Substitutions in a nanobody modelled against ribosomal protein bS6

The starting design was a nanobody set against the strands of small ribosomal subunit protein bS6 from an Omnitrophica bacterium. All structures and binding effects here were predicted; none were measured.

Target: MKKYEGMFIIKADLAKEGLEKTATQVQDIIKKQDGSLDNIKEWGKQKLAYPIKKHKEGVYYLIDFHIDTTAIAKIRRSFSLNESILRVLITEQA

Starting nanobody: QVKLQQSGGGLVQPGGSLRLSCAASESINAEDILGWYRQAPGNQRELVATIFGGGSTLYADSVKGRFTISRDNAKNTVYLQMNNLEPGDTAVYYCNLYSFSPDGHLSRYWGQGTQVTVSS

Backbone model:
Amino acid sequence: MKKYEGMFIIKADLAKEGLEKTATQVQDIIKKQDGSLDNIKEWGKQKLAYPIKKHKEGVYYLIDFHIDTTAIAKIRRSFSLNESILRVLITEQA
Amino acid sequence: QVKLQQSGGGLVQPGGSLRLSCAASESINAEDILGWYRQAPGNQRELVATIFGGGSTLYADSVKGRFTISRDNAKNTVYLQMNNLEPGDTAVYYCNLYSFSPDGHLSRYWGQGTQVTVSS
């Protein structure tokens, strides 16, 4: 188990319920791989430096979590299948 | 490997102003996210301000209207202008860089910290 930080950029044109559903799906994917959530920061809707999948804005979530390093590839794959997620960036924390 | 070199800070009276600077050793990309955090003794490190690649900014409620974050990508530098300082702003201030790689990896870098003390 190592500590990670994930930055999730979610489509900004979703309704509140759609945003909440997407955030829950991200958390469930981590938990399904026996990960634990340490902290969640909501940085809200922000302008992107350049369009991603034709979107000019994104909703930023930052999640601190612990998970087995071998699960990182699995969760990245699961996130990539979610059409509401514009970008996922993951880093290991010390 | 990016190094963040901070400057500014020091001792100031309540109501005073300071400007913090943080220079990166490598080019800051347009999509990178820069920020300032602070930590007072006995407290957790807290977000003060963030500036996003698209120019949006985020501030902690306690500093909103008094602090301004800005970036100069040509100089690889982020700034924090702190006005109307209060004793509660006393802390070590850290700059932070979220560096985005083309392959979807994220790197996070911290400056060395600088002390800001607001006292009579």

Residues are numbered sequentially along each chain. The binder's framework L47 and CDR2 residues T50, F52 and L58 surrounded target W43, while binder S56 hydrogen-bonded to target Q46 and K47. In CDR1, E31 met target Y50 and R87, and I33 covered target M7 and Y60. CDR3 laid Y98, F100 and L106 across a hydrophobic patch including target M7 and L89, and its R108 paired with target E5.

In the first trial, the A30V/F52Y/L58I/G104P variant's predicted affinity fell far below the starting design's. No reliable pose emerged. Binder F52 and L58 had both rested on target W43, and G104 lay beside the target's V88–I90 strand, where proline would remove a backbone NH; no single substitution could be blamed.

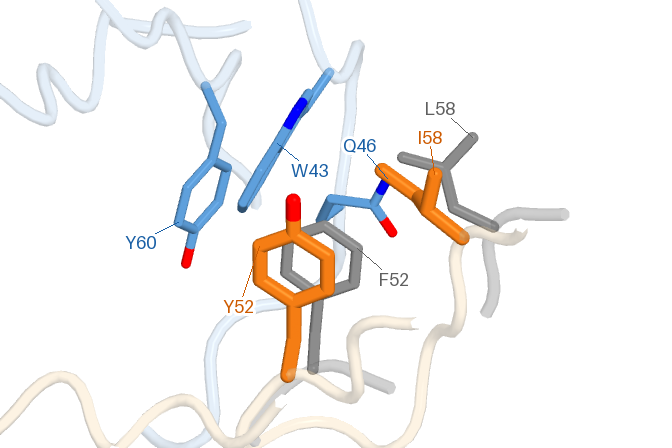
F52Y and L58I near target W43, Q46 and Y60, with old side chains gray, new ones orange and target residues blue. Dashes in these pictures mark polar contacts in a single prediction; the discussion ignores those that don't recur across predictions.

In trial 2, G54S/T57I/L106I/S107K lowered computed binding sharply. Binder S54 gained a hydrogen bond to target Q46, but S56 lost its bond to the target K47 backbone. Binder I106 met target R87 and L89, giving up leucine's contacts with M7 and T91, perhaps because a beta-branched side chain fitted differently.

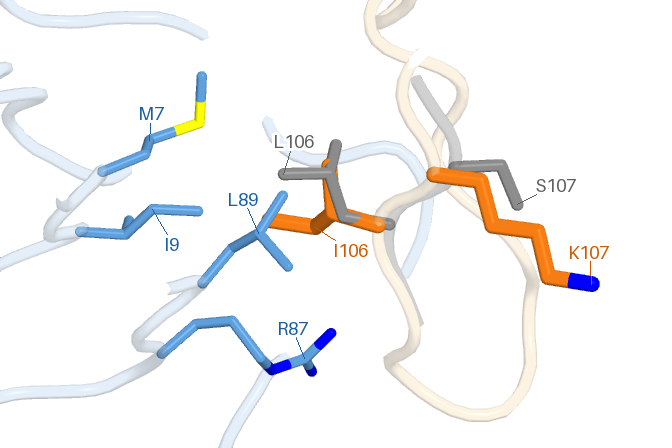
L106I and S107K, old binder overlaid on the new pose, with target M7, I9, R87 and L89.

Carrying R108K in trial 3, the binder was predicted to attach more firmly. Lysine kept the salt bridge to target E5 without arginine's close approach to target K41, plausibly easing repulsion. Binder I33 also reached target W43, and binder L106 gained a backbone hydrogen bond with target I90. This became the parent sequence.

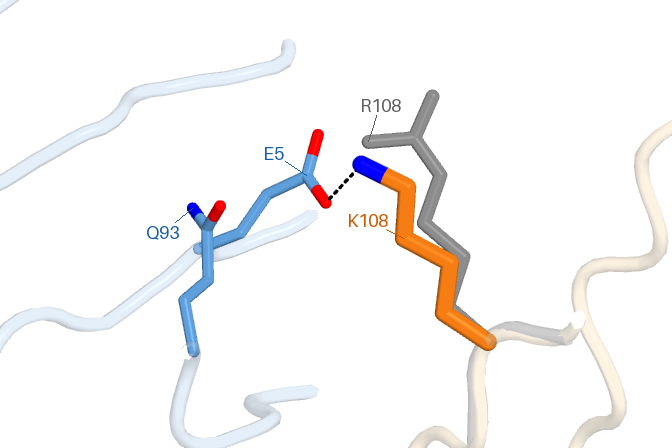
R108K beside target E5 and Q93.

In trial 4, A30P/T57S/S101N/G104D improved computed affinity over the parent sequence. Binder D104 kept glycine's backbone bonds to target R76 and I90, adding a salt bridge to R87 and contact with L89, although binder N101 lost serine's bond to that arginine. The new charge pair was a plausible but unisolated cause, and all four substitutions were carried forward.

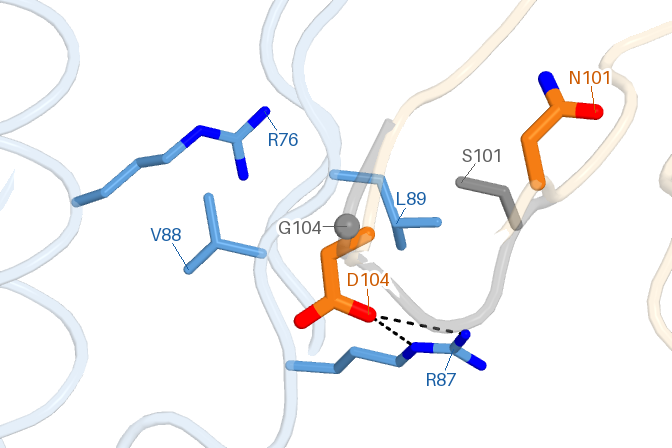
G104D and S101N with target R76, R87, V88 and L89.

In trial 5, G53F/S56A/Y98V/D103G greatly reduced predicted binding. The complex could not be placed with confidence. Valine could hardly replace binder Y98, which had spanned target M7, W43 and L62 while hydrogen-bonding to E5, and alanine lacked the hydroxyl of binder S56. Either loss might have mattered.

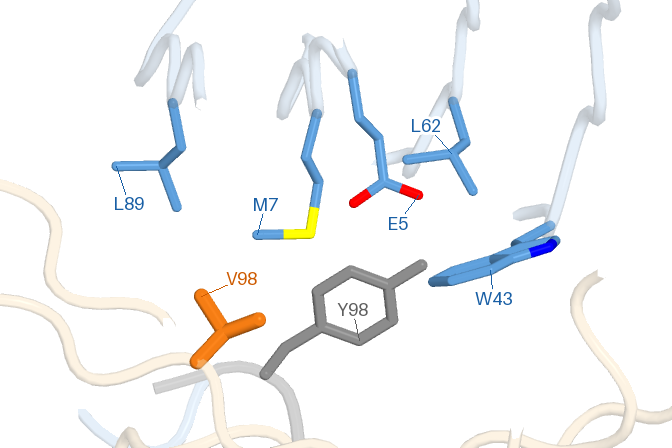
Y98V with target E5, M7, W43, L62 and L89.

With P30A in trial 6, the binder was expected to hold as firmly as before. Both side chains only grazed target A49, suggesting that proline had contributed little to the earlier gain. The parent sequence stayed.

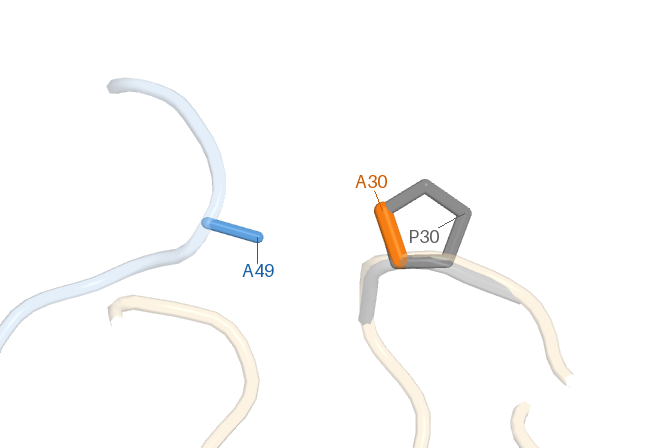
P30A beside target A49.

In trial 7, the S57T/F100L/H105Y/K108R variant's modelled affinity was on par with the parent sequence. Binder L100 kept target M7 and L89 but released R87, Y105 remained peripheral, and R108 still paired with target E5, this time without crowding K41. Gains and losses elsewhere may have cancelled, and nothing was kept.

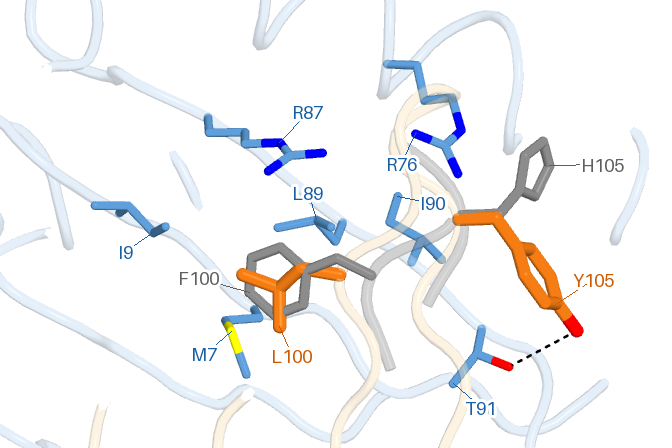
F100L and H105Y with target M7, I9, R76, R87, L89, I90 and T91.

In trial 8, S99R/F100L raised predicted binding. Binder R99, like serine, made no stable target contact. Leucine again covered target M7 and L89 while leaving R87, whose bond to the binder N101 backbone appeared, and binder L106 now lay against target I90. The smaller side chain may have let CDR3 settle, but it had brought no net gain in trial 7, so the credit remained shared. The pair entered the parent sequence.

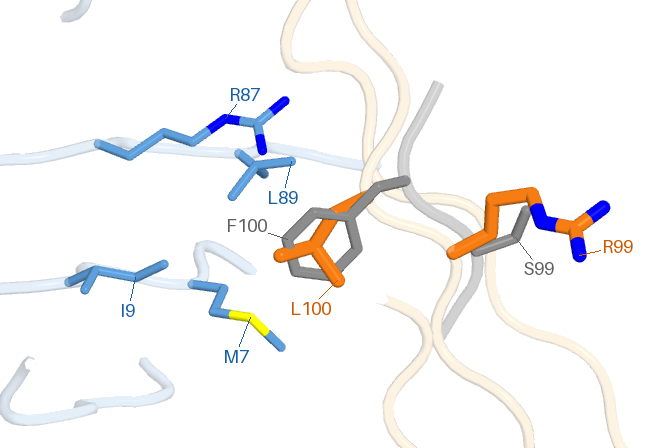
F100L and S99R with target M7, I9, R87 and L89.

Carrying K108H in trial 9, the binder was predicted to attach with equal firmness. Histidine replaced the salt bridge to target E5 with a hydrogen bond, so a polar partner apparently sufficed. Lysine was retained.

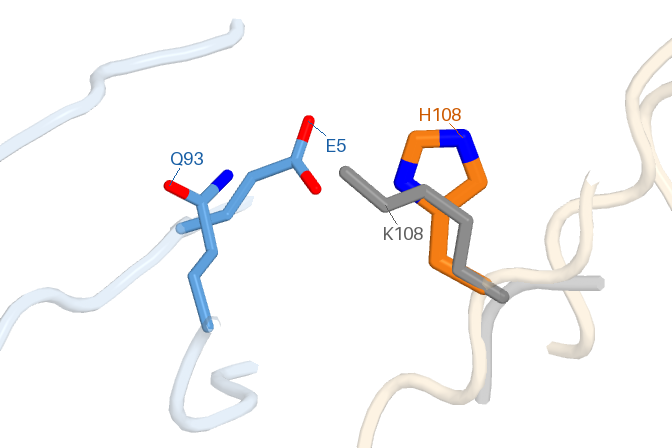
K108H beside target E5 and Q93.

In trial 10, G54P/P102L left computed affinity level with the parent sequence. Binder P54 nestled against target K47, L48 and A49, which glycine had only brushed, but binder S56 lost its bond to the K47 backbone, possibly offsetting that. Binder position 102 stayed marginal, and neither substitution was adopted.

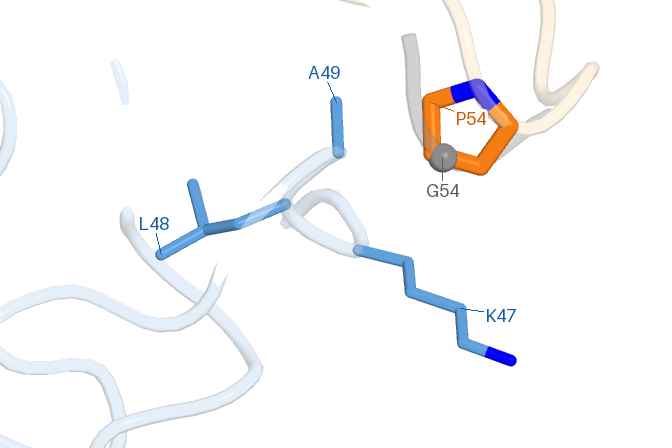
G54P against target K47, L48 and A49.

In trial 11, P30A/P102A kept predicted binding steady. The alanines, like the prolines, merely skimmed target A49 and R87 respectively, so neither ring seemed necessary. The parent sequence was unchanged.

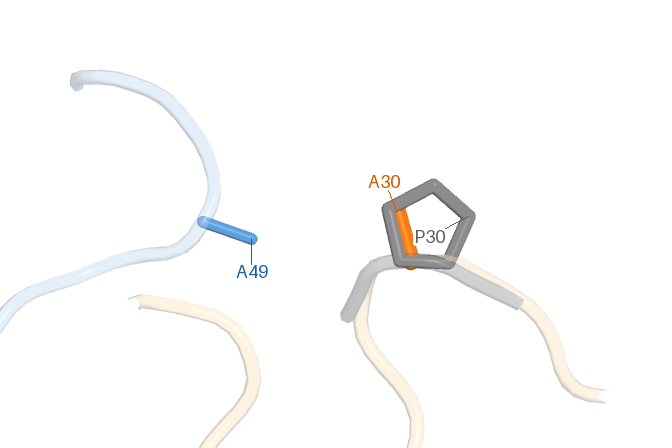
P30A next to target A49.

With T50S in trial 12, the binder was expected to attach about as firmly. Losing the methyl group left binder S50 hardly in contact with target W43, while binder S56 gained contact with target K47. Other residues around the tryptophan presumably covered it adequately. Threonine stayed.

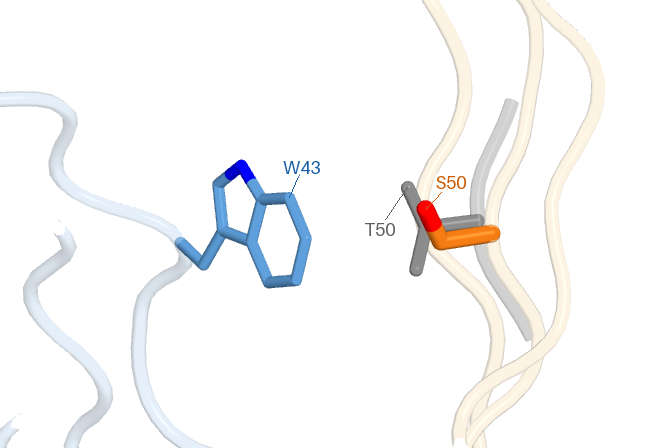
T50S beside target W43.

In trial 13, the G53S/S56Y/S57A/L106M variant's predicted affinity dropped far below the parent sequence's. The pose shifted. Binder Y56 made neither of serine's hydrogen bonds, and M106 moved toward target I9 and V88, losing the backbone bonds to I90 and T91. New bonds from the binder framework to target E5 and K3 evidently did not compensate.

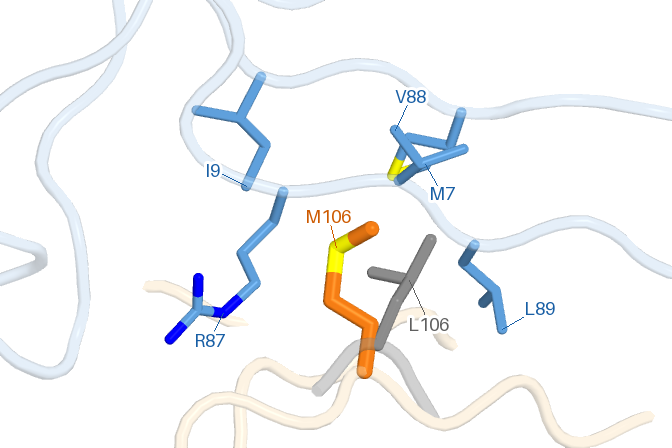
L106M, old binder overlaid on the new pose, with target M7, I9, R87, V88 and L89.

In trial 14, S56A alone cut computed binding severely. Without the hydroxyl, the hydrogen bonds to target Q46 and the K47 backbone disappeared, and binder Y98 also lost target L62. This small polar anchor appeared to hold CDR2 in place, and its removal may have contributed in trials 5 and 13.

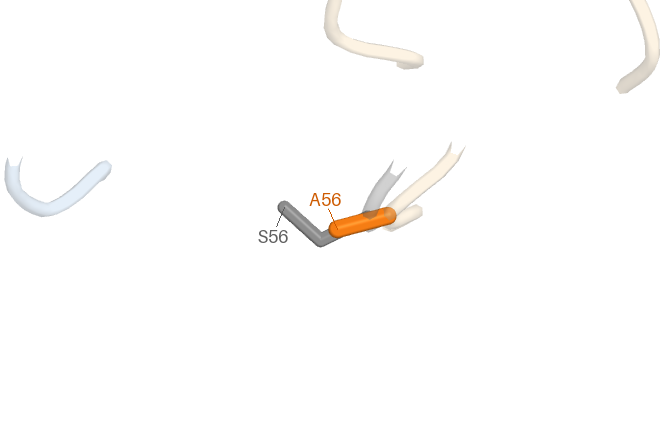
S56A, old binder overlaid on the new pose, with no target residue close enough to draw.

Carrying P30A/S57T/L58K/L100F in trial 15, the binder was predicted to attach less firmly. Binder F100 touched more of the target than leucine had, adding I9 and R87, and binder K58 still lay on target W43. The contacts did not explain the decline, though a charge beside that hydrophobic cluster may have been costly.

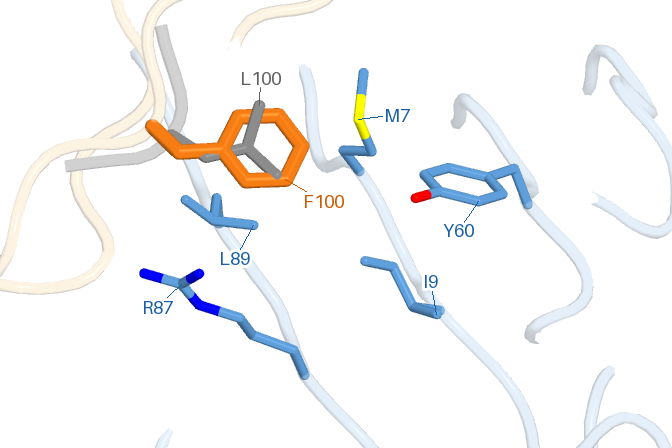
L100F with target M7, I9, Y60, R87 and L89.

In trial 16, L58K/N101S/P102S/K108R brought a large fall in modelled affinity. Binder K58 and R108 kept their partners, target W43 and E5, but backbone hydrogen bonds to target K47, R76, R87 and I90 were lost. Both serines drifted toward target Y50, suggesting a rearranged CDR3. Lysine at binder position 58 had again accompanied a decline, without being tested alone.

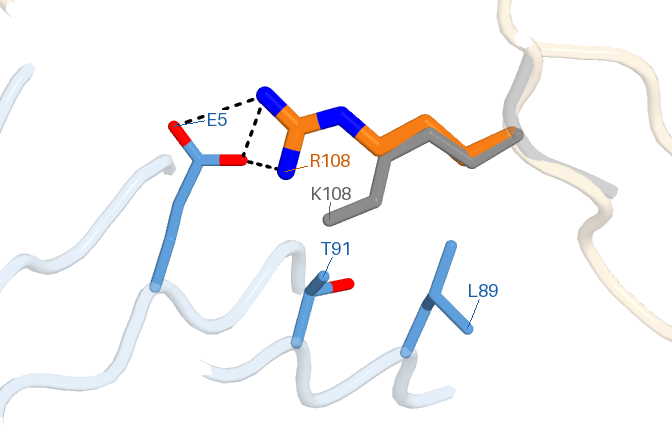
K108R, old binder overlaid on the new pose, with target E5, L89 and T91.

In trial 17, E31R/T50W lowered predicted binding. Binder R31 still rested on target Y50 but brought positive charge close to target R87, a likely repulsion. Binder W50 maintained contact with target W43, though its bulk could also have contributed.

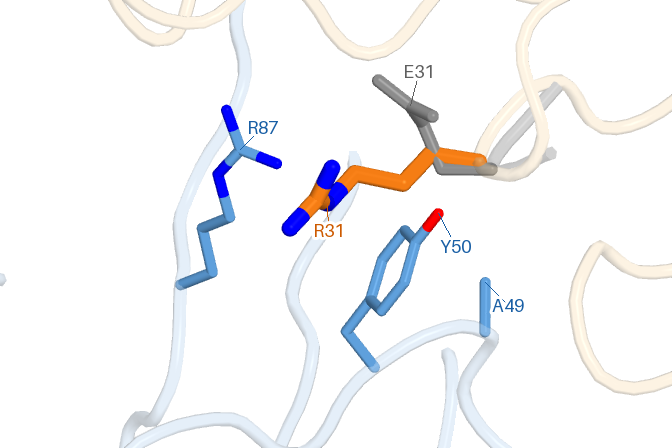
E31R with target A49, Y50 and R87.

The best design was therefore the parent sequence from trial 8, carrying A30P/T57S/S99R/F100L/S101N/G104D/R108K. Its interface was modelled with confidence, and its predicted binding was far better than the starting design's.

Final nanobody: QVKLQQSGGGLVQPGGSLRLSCAASESINPEDILGWYRQAPGNQRELVATIFGGGSSLYADSVKGRFTISRDNAKNTVYLQMNNLEPGDTAVYYCNLYRLNPDDHLSKYWGQGTQVTVSS

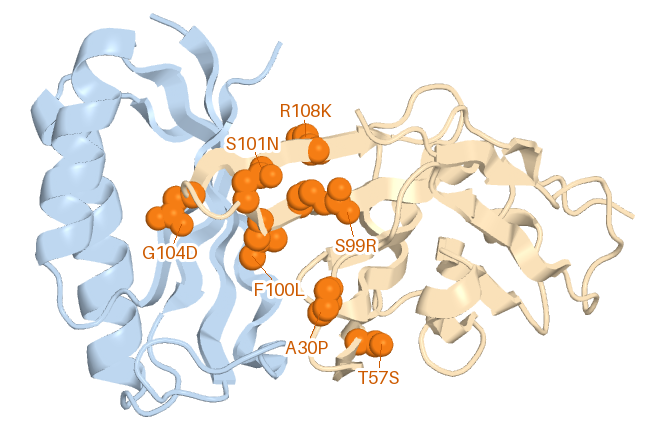
The final complex, target pale blue and binder pale orange, with side chains differing from the start as orange spheres.

The predictions favored a hydrophobic center held by polar anchors. On the binder, that meant I33, L47, F52, Y98 and leucines at 58, 100 and 106 covering target W43, Y60, M7 and L89, with CDR3 backbone bonds to target R76, R87, I90 and T91. The clearest single requirement was binder S56, bonding to target Q46 and K47. Target R87 suited a nearby acid such as binder D104, and target E5 suited lysine or histidine at binder position 108. Binder positions 30 and 102 were tolerant, and 50 accepted serine. The predictions argued against removing the S56 hydroxyl and, from combined substitutions only, against positive charge at binder positions 31 or 58, shrinking Y98, or replacing L106.